# Tuning an antibody Fv against a ribonuclease P protein

The target is the ribonuclease P protein component from the Microgenomates group.

Target sequence: MMLRKENRLTKRVDFQKVLKQGKMVQGRLFSLSFLKSPEDFQPKFGIIVSNKISKRAVARNRIRRLLREAIRKSLVRAPRGSIFVLLTKKSALEAKSNQVEDDLKYMFSKCGI

Starting Fv, numbered sequentially along each chain: VH: QVQLQQSGTELMRPGASVKISCKAFGYTFDTDLMNWMKQRPGQGLDWIGYIFAAVGLTTNNRKFKGKATLTVDRSSSTAYMELSSLTSEDSAVYYCARSDFDTYAFEYWGQGTLVTVSA VL: DIVLTQSPTYLAVSLGQRATISCRASESDDEFFPGFVHWYQQKPGQPPKLLIYRGSTLESGIPARFSGSGSRTDFTLTINPVETDDVATYYCQQAQIHGQTFGSGTKLEIK

The two are predicted to dock like this:
């Protein structure tokens, strides 16, 4: 299930901005880059899943689904005007939903959220 | 298995520009970083920068700003570095190498491209 | 920028003995980046080869006689026992998202 439109980061230039200027933190399953904008908008998330993690589309889509669900559960914590880019690691291949949730919570805490 | 193959030796004159290629085999560009390093004869390694092809992000060492331009052609899985306004200080072996946002370690390296700039 | 100082510049060790190579960073980056020091081996005419990443993790295919340790600003590569195949130059690397720095190198020779 896709995130709501207002919570999706879609523009290539916005990905570039967050990755270049944002604070990068490392989780066990993901890397997270975080940038706070002074503008007022719903928190936005971009997700990058590498074919390197698995050549099987089913496996990659499972990771996207688990991460989107974890994002939805943590959305109330995310400040308005925040922009996040999540990059998957190989360790995410066999992750369970609670591990994905815990890793996101950990990375939010490292960002001061 | 990832394999990186670089273009061959370049013999150049001062003031010219040169474009070096690094072709990836057995893999297409993805969430990996393609890095470039300079190594002058008998000396250590200088990191030039990387390109993240998935979103077109480049990050350059300030030392090489204006000297090196990094690009990719995703359809051919080839990364490029262009060196401009060549001087003798640009004579070196140049390496491409893959890393990622997890460790930034250079796991895979190209074989190197020798550039010689002489008057 | 972080400066990496390696010592010694040249190291001569007898076969079967221990080689110890030091890498010192000019400042500590211990926020979310502990162990972002990596070690490489380079032989003449070849590209560098990754030996150890994140300070102490051995890269796949690298012999167990290579090990890495250290923390904060002081890192060590140990080769024990030294073999003839280990004659090479060794580099440490500091890695951050916005900057990569290599040490000056240590050339290992057999006595």
């Amino acid at each position: 299930m896709m995130l709501r439109k207002e919570n999706r980061l879609t523009k290539r230039v916005d990905f570039q901005k967050v990755l270049k200027q944002g604070k990068m933190v490392q989780g066990r399953l993901f890397s997270l880059s975080f940038l706070k904008s002074p503008e007022d908008f719903q928190p936005k998330f971009g997700i990058i899943v590498s074919n390197k993690i698995s050549k099987r589309a089913v496996a990659r889509n499972r990771i996207r689904r688990l991460l989107r669900e974890a994002i939805r559960k943590s959305l109330v914590r995310a400040p308005r005007g925040s922009i996040f880019v999540l990059l998957t690691k190989k360790s995410a291949l066999e992750a369970k939903s609670n591990q994905v949730e815990d890793d996101l919570k950990y990375m939010f805490s490292k960002c001061g959220i | 298995q990832v394999q990186l193959q670089q273009s061959g030796t370049e013999l150049m004159r001062p003031g010219a520009s040169v474009k070096i290629s690094c072709k990836a085999f057995g893999y297409t560009f993805d969430t990996d970083l393609m890095n470039w390093m300079k190594q002058r004869p008998g000396q250590g390694l200088d990191w030039i920068g990387y390109i993240f092809a998935a979103v077109g992000l480049t990050t350059n060492n300030r030392k090489f700003k204006g000297k090196a331009t990094l690009t990719v052609d995703r359809s051919s899985s080839t990364a490029y570095m262009e060196l401009s306004s060549l001087t003798s200080e640009d004579s070196a072996v140049y390496y491409c190498a893959r890393s990622d946002f997890d460790t930034y370690a250079f796991e895979y390296w190209g074989q190197g491209t020798l550039v010689t700039v002489s008057a | 920028d972080i400066v990496l100082t390696q010592s010694p510049t040249y190291l001569a060790v007898s076969l079967g003995q221990r080689a110890t190579i030091s890498c010192r960073a000019s400042e500590s980056d211990d926020e979310f980046f502990p162990g972002f020091v990596h070690w490489y081996q380079q032989k003449p005419g070849q590209p560098p080869k990754l030996l150890i990443y994140r300070g102490s993790t051995l890269e796949s295919g690298i012999p167990a006689r290579f090990s890495g340790s250290g923390s904060r600003t002081d890192f060590t590569l140990t080769i024990n026992p030294v073999e003839t195949d280990d004659v090479a130059t060794y580099y440490c690397q500091q890695a951050q998202i916005h900057g990569q720095t290599f040490g000056s190198g240590t050339k290992l020779e057999i006595k």

All structures and binding effects here are computed by a model, not measured.

## Step 1: VH valine 55 to isoleucine

VH Val55, in CDR-H2, rests against the target's Phe15 and Gln16, and its backbone hydrogen-bonds to Arg12 and Gln16. Isoleucine ranks lower, so the starting design remains the reference, the best design so far. The model cannot place the variant confidently. There may be little room for an extra methyl group against this target helix.

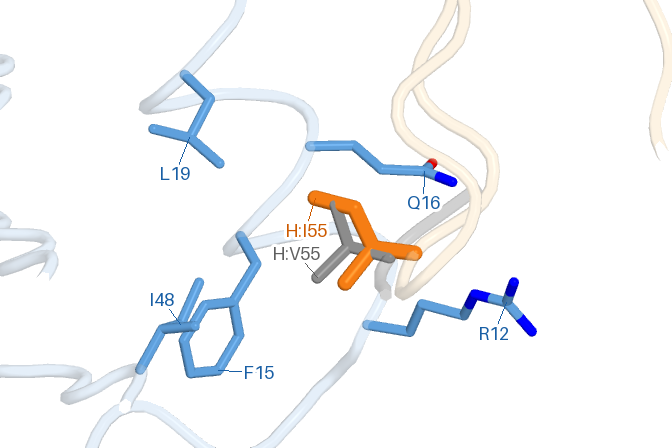
VH valine 55 (gray) to isoleucine (orange), with target residues in blue, including Arg12, Phe15 and Gln16. Only one of the repeated predictions is pictured each time, with dashes for its possible hydrogen bonds; the text follows the consensus of the predictions, so the two can differ.

## Step 2: VH tyrosine 104 to glutamine, VL phenylalanine 32 to glutamate, VL histidine 98 to leucine

VH Tyr104 grazes the target's Met24, while VL Phe32 lies against its Lys23 and VL His98 against its Lys20. Replacing all three is predicted to weaken binding greatly, and no reliable pose emerges. Losing three rings may remove useful packing, but no single mutation can be blamed.

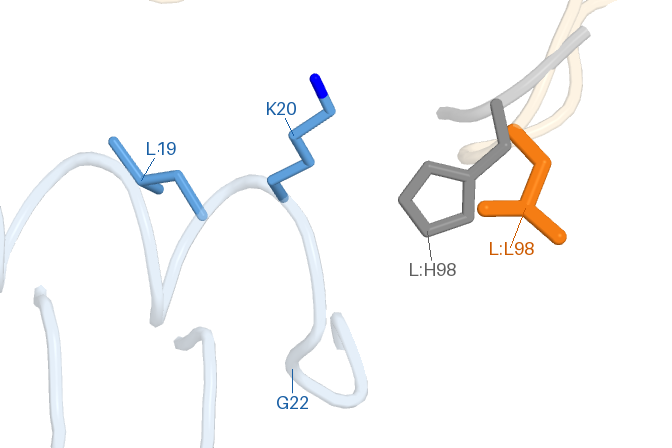
VL histidine 98 to leucine, overlaid on the earlier pose near target Leu19, Lys20 and Gly22.

## Step 3: VH aspartate 30 to leucine, VL phenylalanine 32 to tryptophan

VH Asp30, in CDR-H1, hydrogen-bonds to the target's Ser50 and the backbone of Asn51 and Lys52. VL Phe32 contacts target Lys23. The pair ranks far lower, with an uncertain pose. Leucine's side chain cannot form aspartate's hydrogen bonds, and tryptophan may be too bulky; either could be responsible.

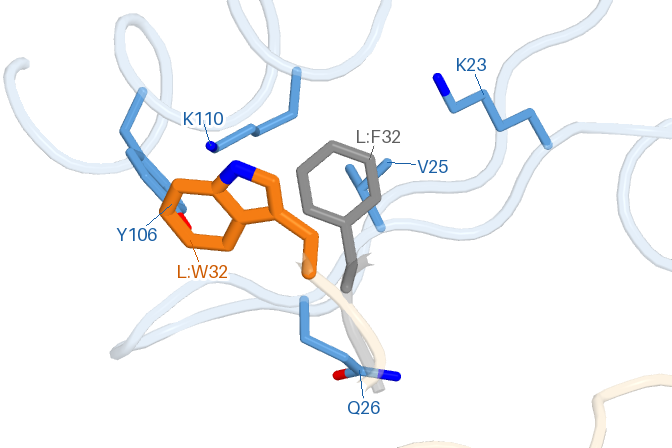
VL phenylalanine 32 to tryptophan, overlaid on the earlier pose near target Lys23, Val25 and Gln26.

## Step 4: VL phenylalanine 33 to leucine

VL Phe33, in CDR-L1, only brushes the target's Met24. Leucine is computed to be favorable, and this design becomes the reference.

The leucine makes no lasting target contact, yet the heavy chain's contacts shift. VH Asp32 takes over from Asp30 in hydrogen bonding to target Ser50 and gives up its salt bridge with Lys52. VH Asp100 now meets target Lys52, and VH Asp102 bonds to the backbone of target Lys90. The smaller side chain may let the Fv settle differently.

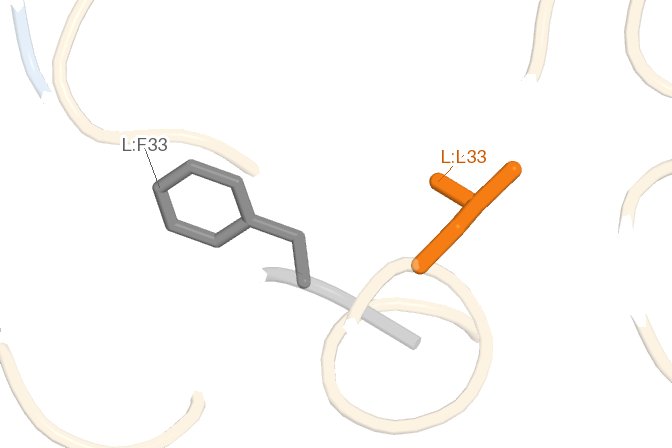
VL phenylalanine 33 to leucine, with the old binder overlaid on the new pose and no target residue close enough to draw.

## Step 5: VH threonine 31 to aspartate, VH phenylalanine 101 to tyrosine, VL phenylalanine 32 to threonine

VH Thr31 touches the target's Ile48 and hydrogen-bonds to Ser50. VH Phe101, in CDR-H3, leans on target Leu87, and VL Phe32 now lies against target Gln26 and Gly27. The combination is superior by the score, and all three mutations carry forward.

VH Tyr101 nestles among the target's Ile48, Ser50, Leu87 and Thr88, hydrogen bonding to the backbone of Ser50 and Thr88. VH Asp31 still touches target Ser50, and VL Thr32 keeps target Gln26. Tyrosine plausibly suits this patch by offering a ring to the hydrophobic side chains and a hydroxyl to the backbone, though its contribution is not isolated.

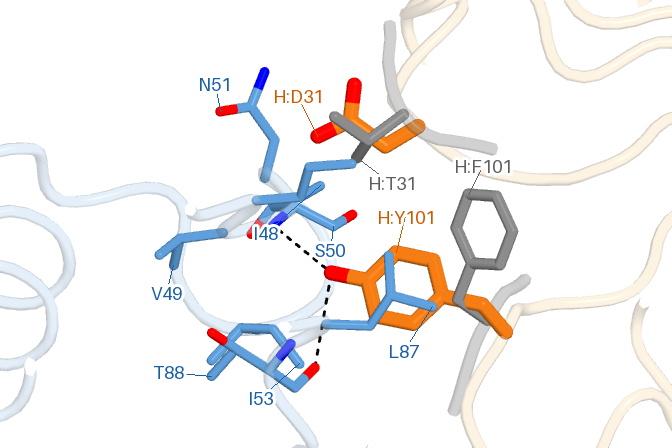
VH phenylalanine 101 to tyrosine and threonine 31 to aspartate, near target Ile48, Ser50, Leu87 and Thr88.

## Step 6: VH threonine 58 to glutamate

VH Thr58 hydrogen-bonds through its backbone to the target's Lys20. With glutamate the ranking is essentially unchanged, and the reference stays. The new residue only skims that lysine, while VH Thr28 gains a hydrogen bond to target Asn51. No salt bridge forms, so the added charge seems to go unused.

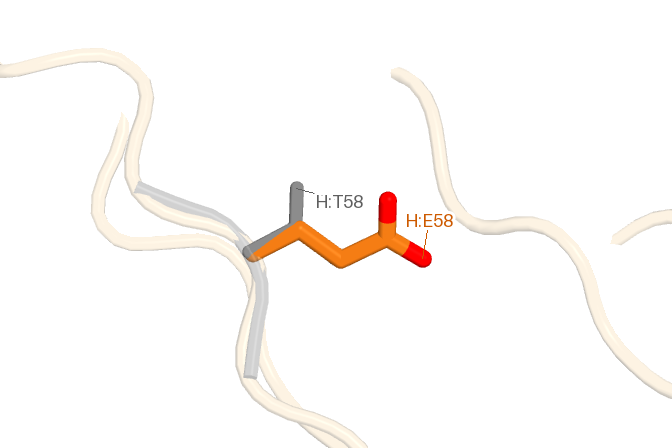
VH threonine 58 to glutamate, with no target residue close enough to draw.

## Step 7: VH alanine 54 to isoleucine, VH aspartate 102 to glutamate

The backbone of VH Ala54 hydrogen-bonds to the target's Arg12, and VH Asp102 sits against target Lys89. Together the mutations are predicted to strengthen binding, giving a new reference.

VH Ile54 makes only glancing contact with target Arg12. VH Glu102 keeps target Lys89 and adds a hydrogen bond to the backbone of Lys90. Glutamate's longer reach may suit this lysine-rich spot, but the credit belongs to the pair.

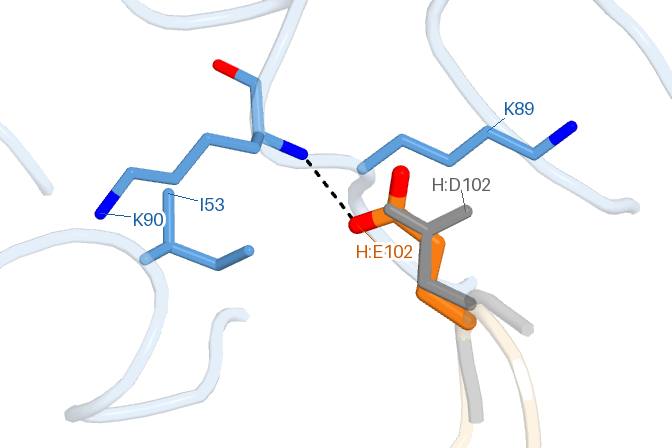
VH aspartate 102 to glutamate, near target Ile53, Lys89 and Lys90.

## Step 8: VH aspartate 32 to tyrosine, VL valine 37 to leucine

VH Asp32 is now at the fringe of the target's Lys52, and VL Val37 has no consistent target contact. This variant is much less likely to bind, by the model.

VH Tyr32 presses against target Lys52, VL Leu37 stays clear of the target, and VL Thr32 loses target Gln26. The added packing may not make up for removing a negative charge beside a lysine, although the leucine could also matter.

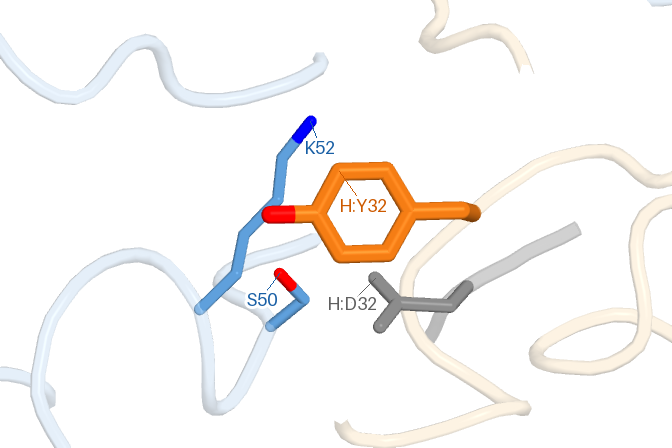
VH aspartate 32 to tyrosine, near target Ser50 and Lys52.

## Step 9: VL glutamate 31 to proline, VL proline 34 to glycine, VL glycine 99 to threonine

None of these residues, two in CDR-L1 and one in CDR-L3, touches the target consistently. The trio is computed to be unfavorable and is dropped.

The replacements also stay off the target, and the heavy chain even gains contact with its Ser50 and Leu87, so contacts do not explain the result. Proline and glycine strongly affect backbone flexibility, which makes altered loop shape a possibility.

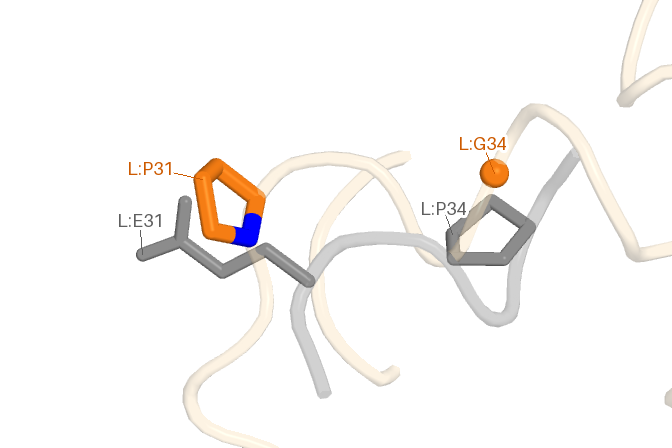
VL glutamate 31 to proline and proline 34 to glycine, with no target residue close enough to draw.

## Step 10: VH aspartate 100 to glutamine, VL histidine 98 to tryptophan

VH Asp100 forms a salt bridge with the target's Lys52. VL His98 rests on target Lys20 and hydrogen-bonds to the backbone of Lys20 and Gly22. The double mutant is far inferior by the score and has no dependable pose. Glutamine lacks the charge for a salt bridge, and tryptophan probably cannot match histidine's bonding geometry, so both are suspects.

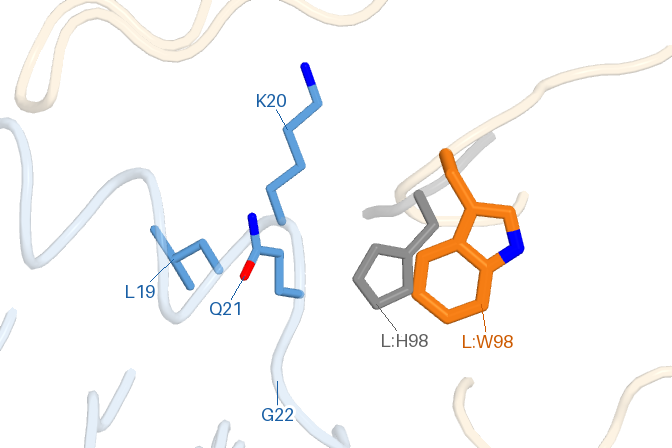
VL histidine 98 to tryptophan, near target Leu19, Lys20, Gln21 and Gly22.

## Step 11: VL glutamate 31 to proline

This mutation from step 9 returns alone, at a position with no stable target contact. It is computed to be neutral and is not kept. Proline makes no lasting contact either. The earlier decline therefore probably involves VL Gly34 or Thr99, separately or in combination.

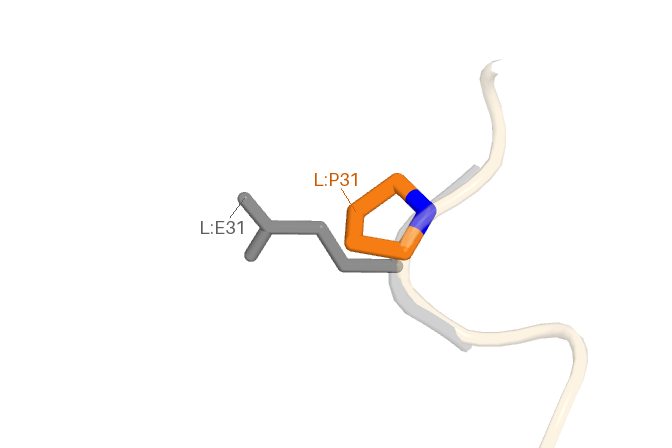
VL glutamate 31 to proline, with no target residue close enough to draw.

## Step 12: VH tyrosine 101 to glutamate

VH Tyr101 contacts the target's Ile48 and Leu87 and bonds to the backbone of Ser50 and Thr88. Glutamate ranks far lower, and the model no longer settles on a pose. It removes the ring and brings a charge to a partly hydrophobic patch, which is likely costly even on a lysine-rich target.

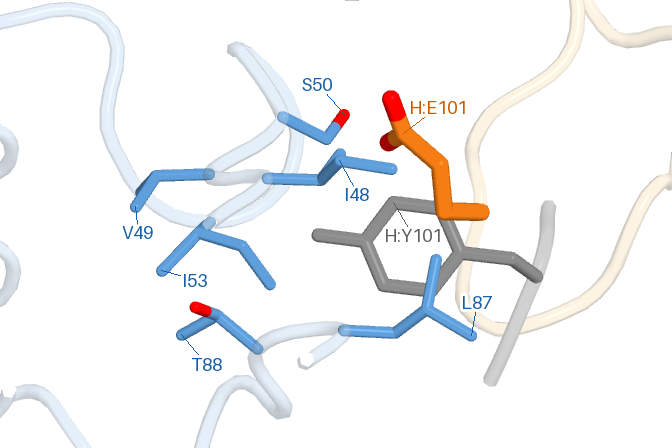
VH tyrosine 101 to glutamate, near target Ile48, Ser50, Leu87 and Thr88.

## Step 13: VH aspartate 32 to tyrosine

VH Asp32, which just reaches the target's Lys52, now changes without its partner from step 8. The mutation is computed to be strongly unfavorable, so it is enough on its own to cause a large drop.

The tyrosine again lies against target Lys52. VH Tyr101 gains contact with that lysine but loses target Ile48 and its bond to the Ser50 backbone, while VH Phe52 loses target Leu19. Besides removing a charge, the bulky ring appears to disturb nearby packing.

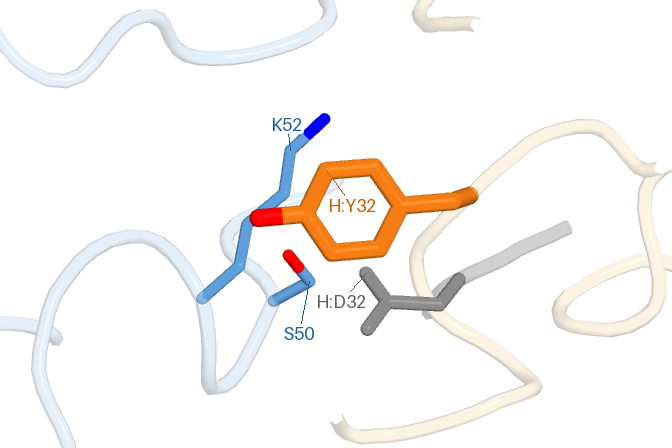
VH aspartate 32 to tyrosine, beside target Ser50 and Lys52.

## Step 14: VL aspartate 29 to isoleucine

VL Asp29, in CDR-L1, has no regular contact with the target. With isoleucine the design is less likely to bind, by the model.

The isoleucine stays off the target too, but VL Thr32 and Phe36 lose target Gln26, and VL His98 loses its bond to the backbone of target Gly22. The aspartate may help shape the loop that positions the light chain.

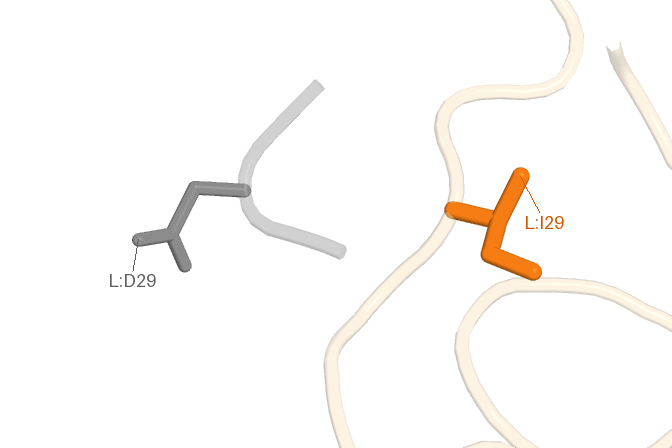
VL aspartate 29 to isoleucine, with the old binder overlaid on the new pose and no target residue close enough to draw.

## Step 15: VH phenylalanine 52 to valine

VH Phe52, in CDR-H2, sits against the target's Leu19 and in some earlier designs also reaches Ile48 or Leu87. Valine is predicted to weaken binding sharply, leaving the pose uncertain. Although hydrophobic, it is probably too short to fill the space the ring occupies.

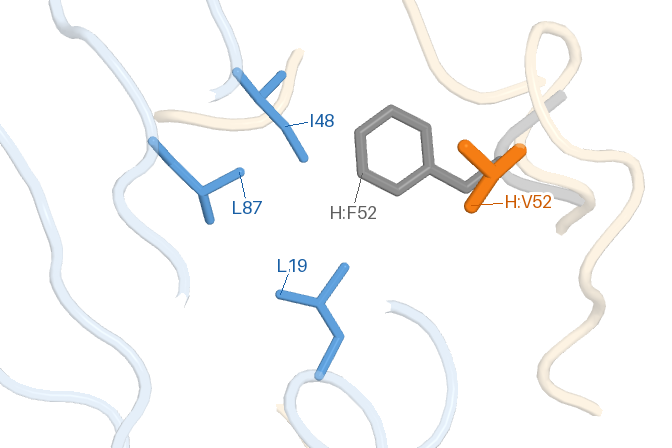
VH phenylalanine 52 to valine, overlaid on the earlier pose near target Leu19, Ile48 and Leu87.

## Step 16: VH aspartate 32 to asparagine, VH isoleucine 54 to methionine, VH aspartate 100 to glutamate

VH Asp32 and Ile54 lightly touch the target's Lys52 and Arg12, respectively, and VH Asp100 is salt-bridged to target Lys52. These conservative-looking mutations together rank far lower, without a trustworthy pose. Removing one charge near the lysine and moving another may spoil its pairing, though methionine's part is unknown.

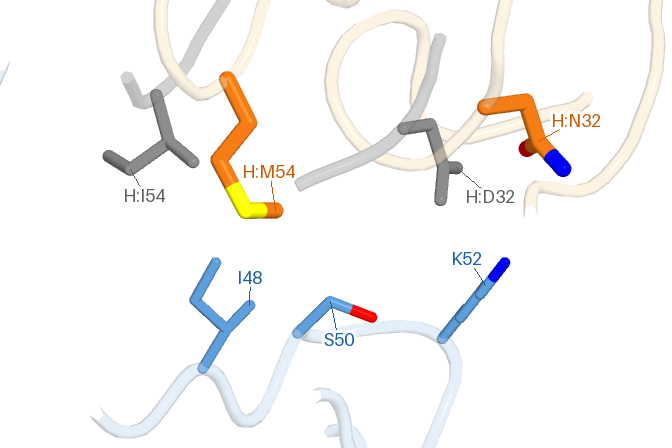
VH isoleucine 54 to methionine and aspartate 32 to asparagine, near target Ile48, Ser50 and Lys52.

## Step 17: VH aspartate 31 to threonine

VH Asp31 touches the target's Ser50 and hydrogen-bonds to the backbone of Asn51. Restoring the original threonine leaves predicted binding about the same, so aspartate stays.

Threonine hydrogen-bonds to target Ser50 instead, and VH Phe52 regains target Leu87. Either small polar residue seems to serve, suggesting that the gain in step 5 owes more to VH Tyr101, VL Thr32 or both.

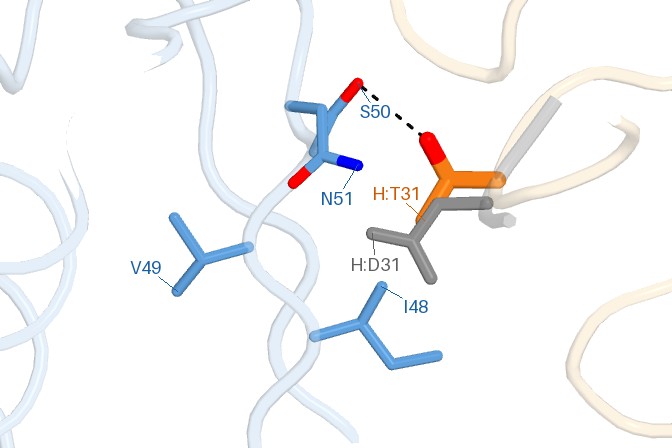
VH aspartate 31 to threonine, near target Ile48, Val49, Ser50 and Asn51.

## The final design

The best design overall is the reference from step 7, which ranks far higher than the start and has a confidently predicted interface. It carries VH Asp31, Ile54, Tyr101 and Glu102, with VL Thr32 and Leu33.

Final sequence: VH: QVQLQQSGTELMRPGASVKISCKAFGYTFDDDLMNWMKQRPGQGLDWIGYIFAIVGLTTNNRKFKGKATLTVDRSSSTAYMELSSLTSEDSAVYYCARSDYETYAFEYWGQGTLVTVSA VL: DIVLTQSPTYLAVSLGQRATISCRASESDDETLPGFVHWYQQKPGQPPKLLIYRGSTLESGIPARFSGSGSRTDFTLTINPVETDDVATYYCQQAQIHGQTFGSGTKLEIK

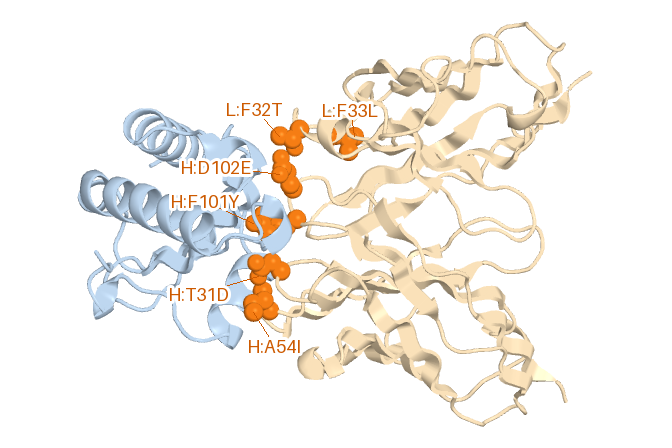
The final complex, with the target pale blue, the binder pale orange and side chains that differ from the start as orange spheres.

## What this target wants

The predictions favor aromatic rings on the target's hydrophobic surface: tyrosine at VH 101 for Ile48, Leu87 and the nearby backbone, and phenylalanine at VH 52 for Leu19. Beside them, valine at VH 55 suits target Phe15, and aspartate or threonine at VH 31 suits target Ser50.

Acidic side chains face the target's lysines in the best model, with VH Asp100 and Glu107 pairing with Lys52, Asp32 close by, and Glu102 meeting Lys89. On the light chain, VL His98 bonds to the target backbone at Lys20 and Gly22, Ile97 covers target Met24, and Thr32 and Phe36 meet target Gln26. Every variant replacing VH Asp100 or VL His98 ranks far lower, though each also carries other mutations.

The model most clearly disfavors glutamate at VH 101, valine at VH 52 and tyrosine at VH 32, and to a lesser degree isoleucine at VH 55 or VL 29. Positions with little direct contact deserve care too: at VL 29 and VL 33, a single mutation shifts predicted binding along with contacts elsewhere.